Mutating a nanobody against an Acinetobacter Cro/Cl family transcriptional regulator

Target sequence: MSSKFVTYFRGLDPDEKRALAEKCKTSVRYLTKQATLINTGKEASLFKPSICTAIEVFSSGEITRKELRPDDWSDIWLELVKS

Starting nanobody: DVQLVESGGGLVQPGGSLRLSCAASGFTDSIAAMGWFRQAPGKEREFIGAINVLGNYAYYAVSEKGRFTISRDNSKNTLYLQMNSLRPEDTAVYYCAAKNYGGGGYSPRENYDYWGQGTLVTVSS

The two are predicted to dock like this:
């Protein structure tokens, strides 16, 4: 699940990585560090909810908020809790 | 089948404006984004920009930022490219393209699965 983000992010060219970081209101360095921690199996900090949303919008849903916060998305985004 | 048909190309004077359209049909739930590319004679196909299928995020090539605007009319499944302040180096065949989910980023042309026939834009005094 988190590995989909790593694969997606690493496949972006430098200009696209900068655009994603801008959408997330963070740095390419931060996103790169998170991707490395996830990929090496180390404990990465969870992306805060606003970054999760930005990643979902940027990727056109290829990477989802639920996938980025699998244990607590339903406590954060009540509109996604449906049957 | 997915089909893309560009229109709106033609001859325009330098400094002029032109709006291209791309009528899309046959889209499936797997379509993630639509984009614009162009190819000048003797050059490789160049990325201009793309918009996600929901229409709420557009990504532009750095060199094209500011002069071109991409938009999508969800009710007609039509993609637009508004080009302003046109210059002779903008002369090219302009292509509409669509990509599936899982294809990766917006700018590589190999990430796009469906292509229109192109529409010629000529900018000449």
């Amino acid at each position: 699940m988190s590995s989909k983000f790593v694969t997606y992010f690493r496949g972006l060219d430098p200009d696209e990585k900068r655009a994603l970081a801008e959408k997330c209101k963070t740095s390419v360095r931060y996103l790169t560090k998170q991707a490395t921690l996830i990929n090496t199996g180390k404990e990465a900090s969870l992306f805060k909810p606003s970054i999760c949303t930005a990643i979902e919008v940027f990727s056109s849903g290829e990477i989802t908020r639920k996938e980025l916060r699998p244990d607590d998305w339903s406590d954060i985004w009540l509109e996604l809790v449906k049957s | 089948d997915v089909q893309l048909v560009e229109s709106g190309g033609g001859l325009v004077q330098p400094g002029g404006s032109l709006r291209l359209s791309c009528a899309a049909s046959g889209f499936t739930d797997s379509i993630a984004a639509m984009g614009w590319f162009r190819q000048a004679p003797g050059k490789e196909r160049e990325f201009i920009g793309a918009i996600n299928v929901l229409g709420n995020y557009a990504y532009y090539a750095v060199s094209e930022k500011g002069r071109f605007t991409i938009s999508r009319d969800n009710s007609k499944n039509t993609l637009y490219l508004q080009m302003n302040s046109l210059r002779p180096e903008d002369t090219a065949v302009y292509y509409c393209a669509a990509k599936n989910y899982g294809g990766g980023g917006y700018s590589p042309r190999e990430n796009y699965d469906y292509w229109g026939q192109g529409t010629l834009v000529t900018v000449s005094s």

All structures and outcomes here are computed predictions, and none has been tested in the lab.

Round 1 mutates Gly105 to Arg in the nanobody's CDR3 (numbering is sequential along each chain), and predicted affinity is far lower. The glycine only grazes target Leu12 and Glu16, and with arginine there the model cannot place the nanobody reliably. There may be no room for a side chain so close to the target, or the loop may need glycine's flexible backbone. The starting design remains the incumbent, the best so far.

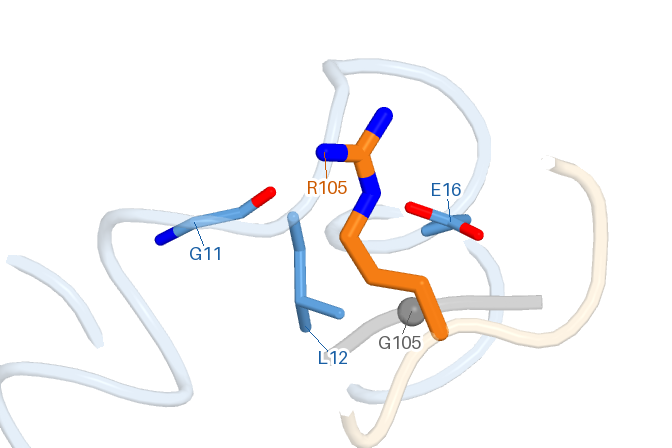
Gly105 to Arg, with the old residue in gray, the new one in orange, and target Gly11, Leu12 and Glu16 in blue. Each close-up shows one of several predicted models, with close polar atoms joined by dashes; the text counts only contacts that most of the models share.

Round 2 changes Asn100 to Asp, also in CDR3. The result is a large predicted loss, so asparagine stays. Asn100 has no consistent contact with the target, yet the variant has no dependable binding mode. The contacts don't explain this, though the added negative charge might disturb the loop.

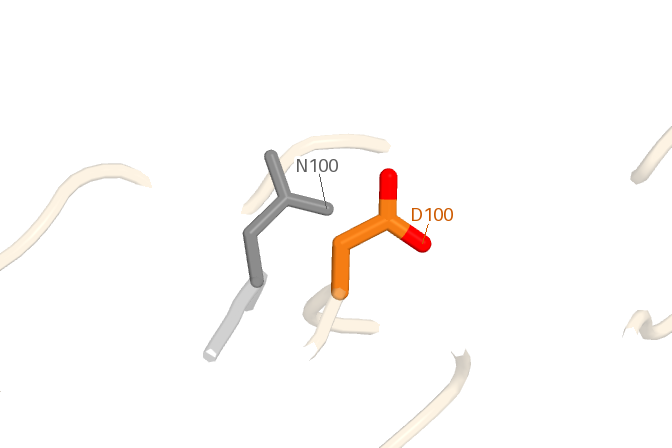
Asn100 to Asp, with no target residue near enough to draw.

In round 3, Asn52 to Ser in CDR2 makes the modelled interaction much weaker and is dropped. The asparagine hydrogen bonds to the backbone of target Val57 and rests against target Ser60, whereas the serine variant has no clear docking position. Serine is also polar, but it is probably too small to fill this spot.

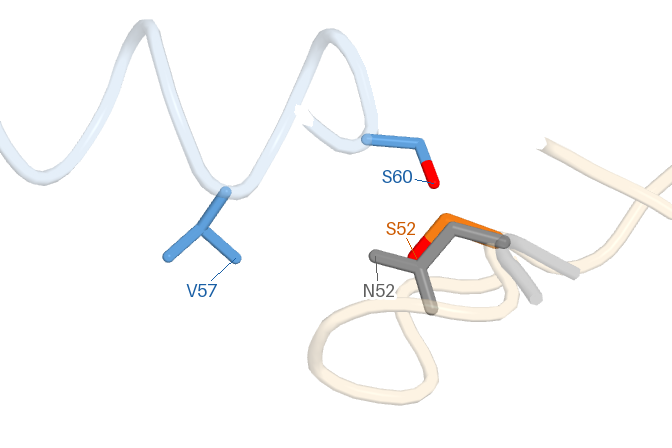
Asn52 to Ser beside target Val57 and Ser60.

Round 4 tries Tyr57 to Asn in CDR2, and the modelled interface deteriorates sharply. In the incumbent, the tyrosine lies across target Lys23, Val57 and Phe58, where a lysine's carbon chain and hydrophobic side chains offer a good surface for a ring. With asparagine the complex becomes uncertain, plausibly because a small amide cannot cover that patch. Tyrosine is retained.

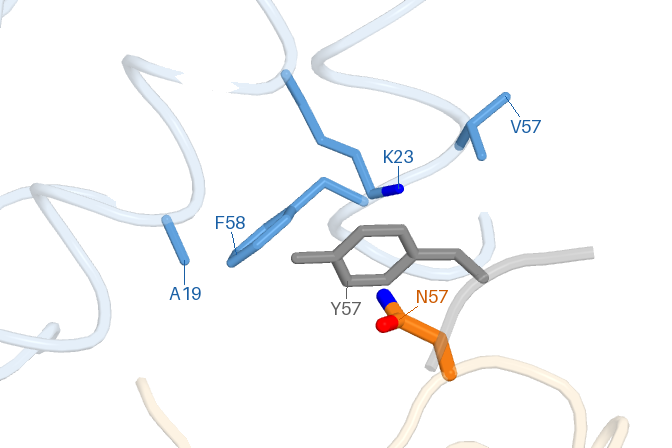
Tyr57 to Asn with target Ala19, Lys23, Val57 and Phe58.

Round 5 takes Ala32 to Ser in CDR1. Predicted affinity is higher, and this variant becomes the incumbent. Both residues hydrogen bond to target Ser60 through their own backbone, so the contacts don't account for the gain. The added hydroxyl may suit the polar surroundings or help steady the loop.

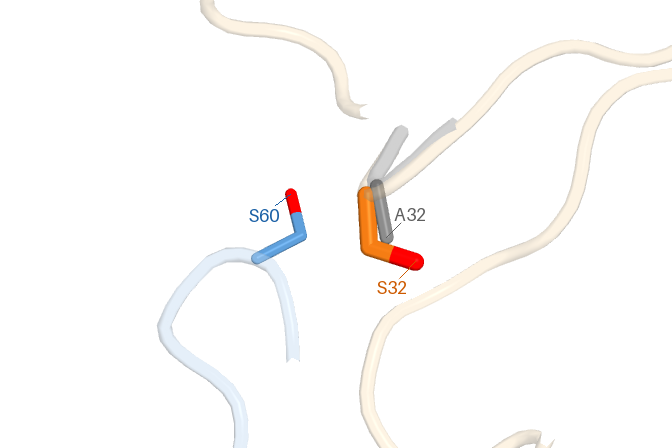
Ala32 to Ser next to target Ser60.

Round 6 combines Ser32 to Ala in CDR1, Leu54 to Val in CDR2 and Gly105 to Arg in CDR3. By the model, this design is far less likely to bind, and the incumbent holds. Beforehand, Ser32 bonds to target Ser60, Leu54 has no stable contact and Gly105 skims the target surface. Afterwards, no convincing complex forms. Arginine is the main suspect given round 1, and the alanine undoes round 5, but the valine's effect cannot be separated from theirs.

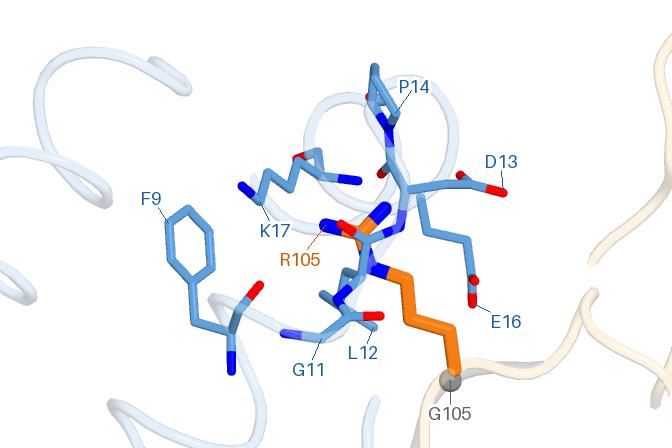
Gly105 to Arg, overlaid on the earlier design's pose, with target residues including Leu12, Asp13 and Glu16.

Round 7 mutates Asn52 to Thr, and predicted affinity is about the same, so the mutation is not adopted. Threonine still sits against target Ser60 but gives up the hydrogen bond to the target Val57 backbone. Meanwhile, nanobody Leu54 comes into contact with target Glu56 and Ser60 and bonds to Ser60 through its backbone. It looks like an even trade. Threonine has a methyl group that serine lacks, so the comparison with round 3 suggests that some bulk matters more here than asparagine's particular hydrogen bond.

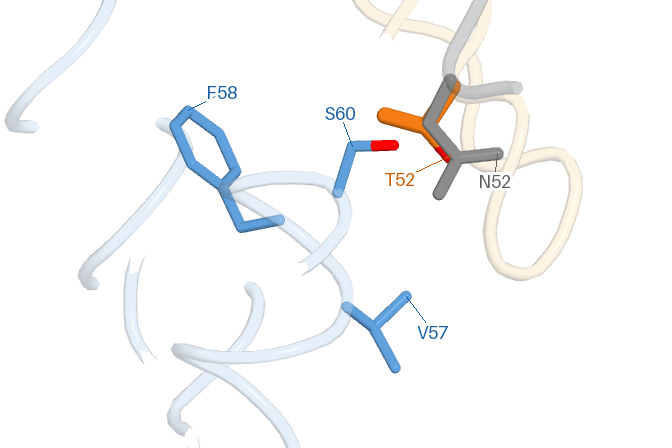
Asn52 to Thr with target Val57, Phe58 and Ser60.

Round 8 brings Asp29 to Ser and Ser32 to Tyr in CDR1, along with Val53 to Glu in CDR2. Together they give a large predicted loss and are discarded. In the incumbent, Asp29 makes no lasting contact, while Ser32 bonds to target Ser60 and Val53 brushes it. The variant cannot be placed with confidence. Tyrosine could crowd this site, and glutamate could be repelled by nearby target Glu62, but neither is tested alone.

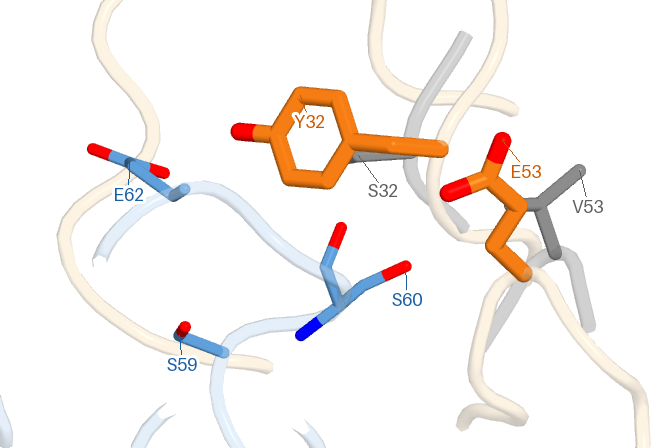
Ser32 to Tyr and Val53 to Glu, superimposed on the earlier design's pose, near target Ser59, Ser60 and Glu62.

Round 9 alters CDR3 with Tyr101 to Asn, Gly103 to Tyr and Tyr106 to Ile. The modelled interaction gets far weaker, and none is kept. Nanobody Tyr101 lies against target Ser60 and hydrogen bonds to its backbone. Tyr106 does the same with target Phe58, while its own backbone bonds to target Glu16, and Gly103 only just reaches target Glu62. The variant has no well-defined binding mode. Removing rings that both pack and bond is a likely cause, although new bulk at position 103 could contribute.

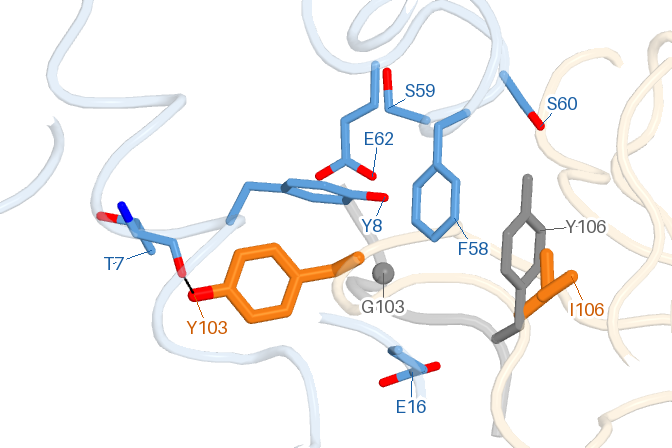
Tyr106 to Ile and Gly103 to Tyr among target residues including Glu16, Phe58, Ser60 and Glu62.

In round 10 the mutations are Ser32 to Gly in CDR1, Asn56 to Ser in CDR2 and Ser107 to Ile in CDR3. Predicted affinity is much lower, leaving the incumbent in place. Ser32 has its backbone bond to target Ser60, Asn56 lightly touches target Val57, and Ser107 hydrogen bonds to target Asp13 and Glu16. After the changes, the model finds no reliable arrangement. Isoleucine has no hydroxyl to offer those acidic residues, and glycine may loosen CDR1, but the blame cannot be assigned to one mutation.

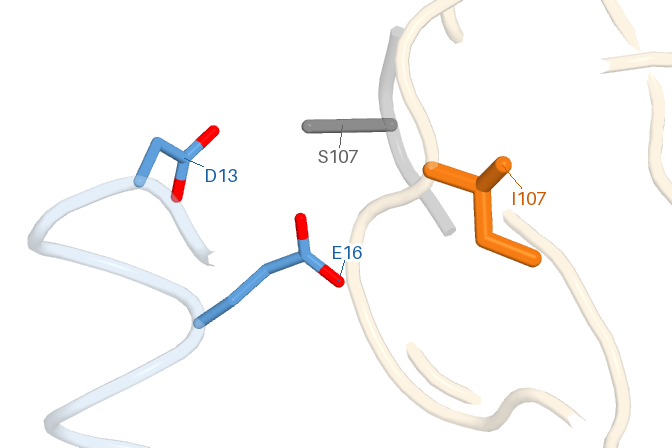
Ser107 to Ile, laid over the earlier design's pose, with target Asp13 and Glu16.

Round 11 puts Asn52 to Thr and Val53 to Leu in CDR2 together with Asp113 to Ala in CDR3. The modelled interface improves, and all three pass into the new incumbent alongside Ser32. As in round 7, Thr52 leans on target Ser60 without asparagine's bond to target Val57, and Leu54 gains packing against target Glu56 and Ser60 plus a backbone bond to Ser60. In addition, Leu53 now bonds through its backbone to target Ser60, which the valine hardly reached. Position 113 has no persistent contact either way. Since threonine alone is neutral, the gain seems to need at least one of the other mutations, but this round doesn't show which.

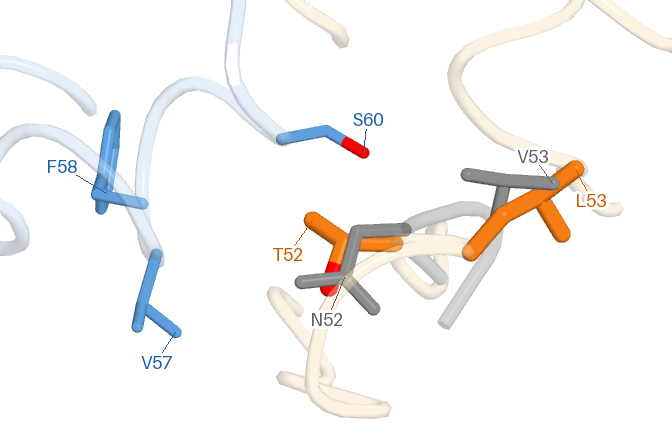
Asn52 to Thr and Val53 to Leu beside target Val57, Phe58 and Ser60.

Round 12 changes Tyr106 to Phe in CDR3, for a predicted loss. Phenylalanine preserves the packing against target Phe58 and the backbone bond to target Glu16, but the hydrogen bond to the Phe58 backbone disappears. The two side chains differ only by a hydroxyl, which makes this good evidence that the bond contributes in the model. Tyrosine stays.

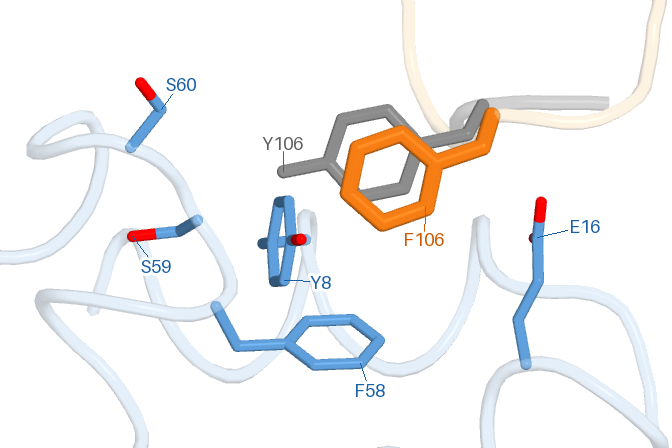
Tyr106 to Phe with target Tyr8, Glu16, Phe58, Ser59 and Ser60.

Round 13 makes Thr52 to Glu, Leu54 to Trp and Tyr59 to Trp, all in CDR2. The modelled interface deteriorates severely, and the set is dropped. In the incumbent, Thr52 and Leu54 fit around target Ser60, while Tyr59 rests on target Glu16 and Ala19 and hydrogen bonds to the Glu16 backbone. The variant settles into no trustworthy position. Every replacement is larger, so crowding is a reasonable guess, and the glutamate also adds negative charge near target Glu56.

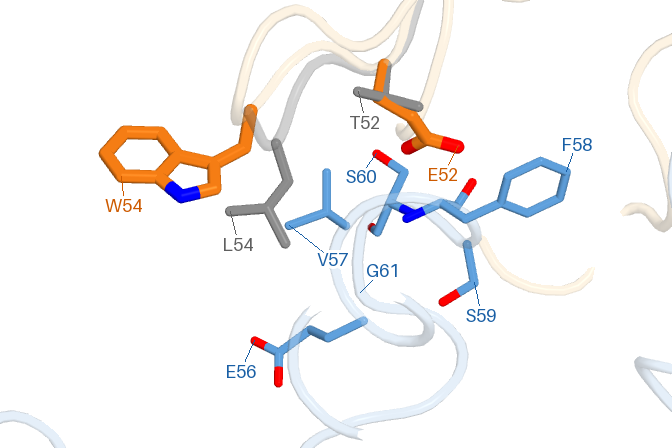
Leu54 to Trp and Thr52 to Glu, overlaid on the earlier design's pose, along target Glu56 through Gly61.

Round 14 tests Tyr59 to His alone, which leaves the nanobody much less likely to bind, by the model. The tyrosine's packing on target Glu16 and Ala19 and its bond to the Glu16 backbone give way to an uncertain complex. Histidine is aromatic and can hydrogen bond, but it is shorter and more polar, and it probably cannot reach the same partners. The incumbent is unchanged.

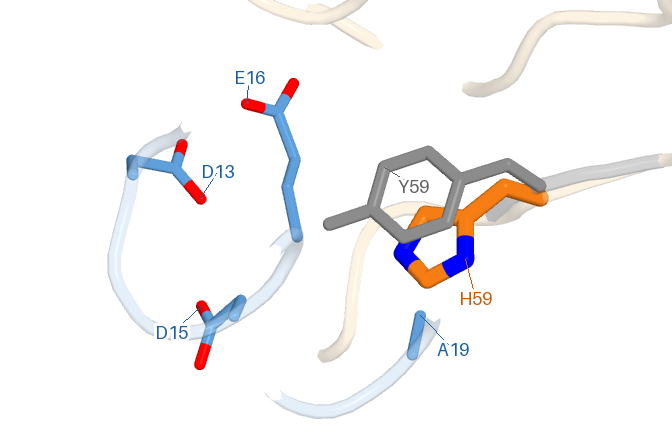
Tyr59 to His, placed on the earlier design's pose, with target Asp13, Asp15, Glu16 and Ala19.

Round 15 mutates Leu54 to Val in CDR2. The modelled interaction gets stronger, making this the incumbent. Valine keeps the backbone bond and packing with target Ser60 but no longer touches target Glu56, and nanobody Tyr101 loses its contact with target Gly61. Those losses don't explain a gain, though a compact, beta-branched side chain might hold the loop in a better shape. The same mutation is part of the large predicted loss in round 6, a reminder that a combined result says little about each member.

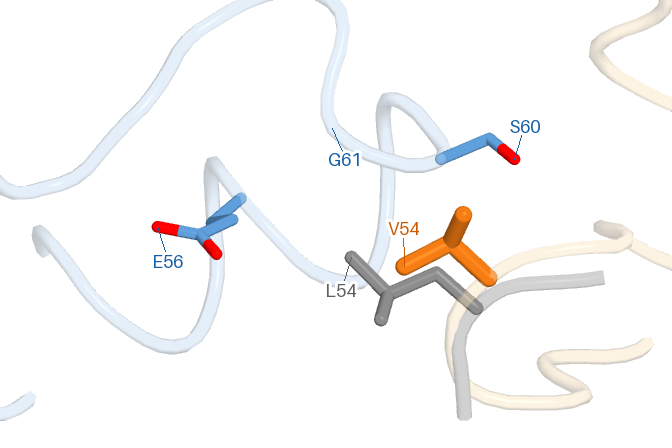
Leu54 to Val near target Glu56, Ser60 and Gly61.

Round 16 applies Gly105 to Arg to this incumbent, and predicted affinity is far lower. The glycine lies just within reach of target Gly11, Leu12 and Glu16, and arginine again leaves the docking unresolved. The changes in CDR1 and CDR2 apparently do nothing to relax the constraint on this part of CDR3, so glycine remains.

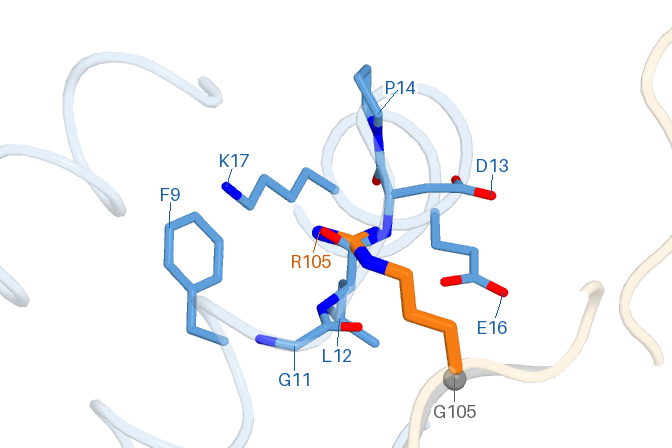
Gly105 to Arg, superimposed on the earlier design's pose, with target residues including Gly11, Leu12 and Glu16.

Round 17 takes Ile31 to Thr in CDR1, with essentially no change in predicted affinity. Neither residue is in steady contact with the target, which may be why a hydrophobic side chain can be swapped for a polar one here. The incumbent keeps its isoleucine.

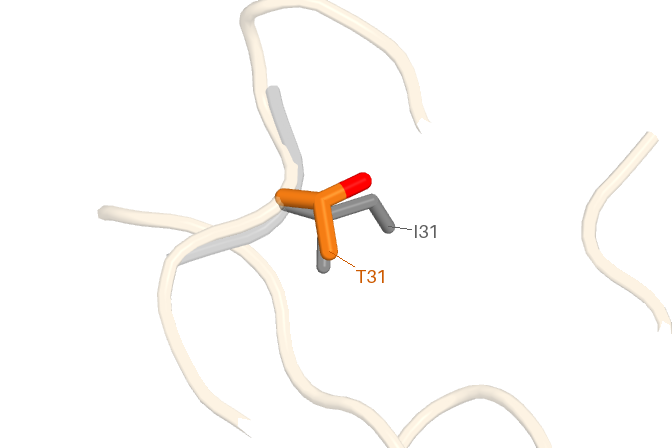
Ile31 to Thr, with no target residue close enough to appear.

The best design overall is the one from round 15: DVQLVESGGGLVQPGGSLRLSCAASGFTDSISAMGWFRQAPGKEREFIGAITLVGNYAYYAVSEKGRFTISRDNSKNTLYLQMNSLRPEDTAVYYCAAKNYGGGGYSPRENYAYWGQGTLVTVSS

It carries Ala32 to Ser, Asn52 to Thr, Val53 to Leu, Leu54 to Val and Asp113 to Ala. Its predicted affinity is far higher than the starting nanobody's, although the model is only moderately confident in the interface.

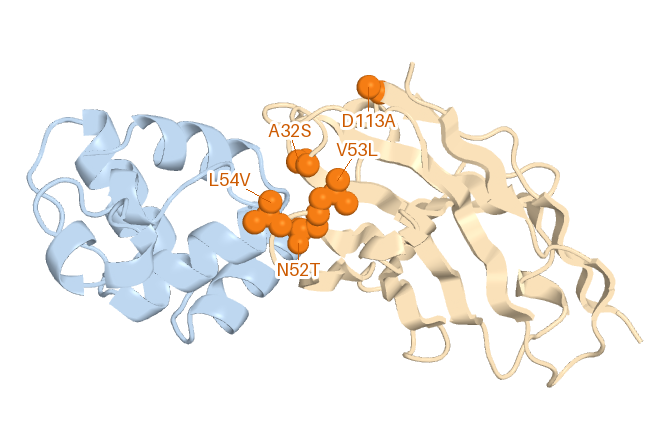
The whole final complex, with the target in pale blue, the nanobody in pale orange and the side chains that differ from the start as orange spheres.

For this target, the predictions favor a binder that closes around target Ser60. Nanobody Ser32, Leu53 and Val54 hydrogen bond to it through their backbones, while Thr52, Val54 and Tyr101 pack against it. Modest side chains suit the CDR1 and CDR2 positions here: serine over alanine at 32, valine over leucine at 54, and threonine or asparagine rather than serine at 52. Designs with large aromatics and glutamate at these positions fare badly in the model, though those changes are only tried in combination.

The predictions also favor keeping the nanobody's interface tyrosines: Tyr57 on target Lys23, Val57 and Phe58, Tyr59 on target Glu16 and Ala19, and Tyr106 with its hydroxyl bonded to the target Phe58 backbone. Single mutations support each of these. The case for Tyr101, and for a small hydrogen bond donor like Ser107 facing target Asp13 and Glu16, rests on contacts and combined mutations. Nanobody Gly102 bonds through its backbone to target Glu62, and framework Val62 touches target Asp15, but neither is varied. Finally, the predictions favor leaving Gly105 and Asn100 in CDR3 alone, avoiding arginine at the first and aspartate at the second, even though they make little or no contact with the target.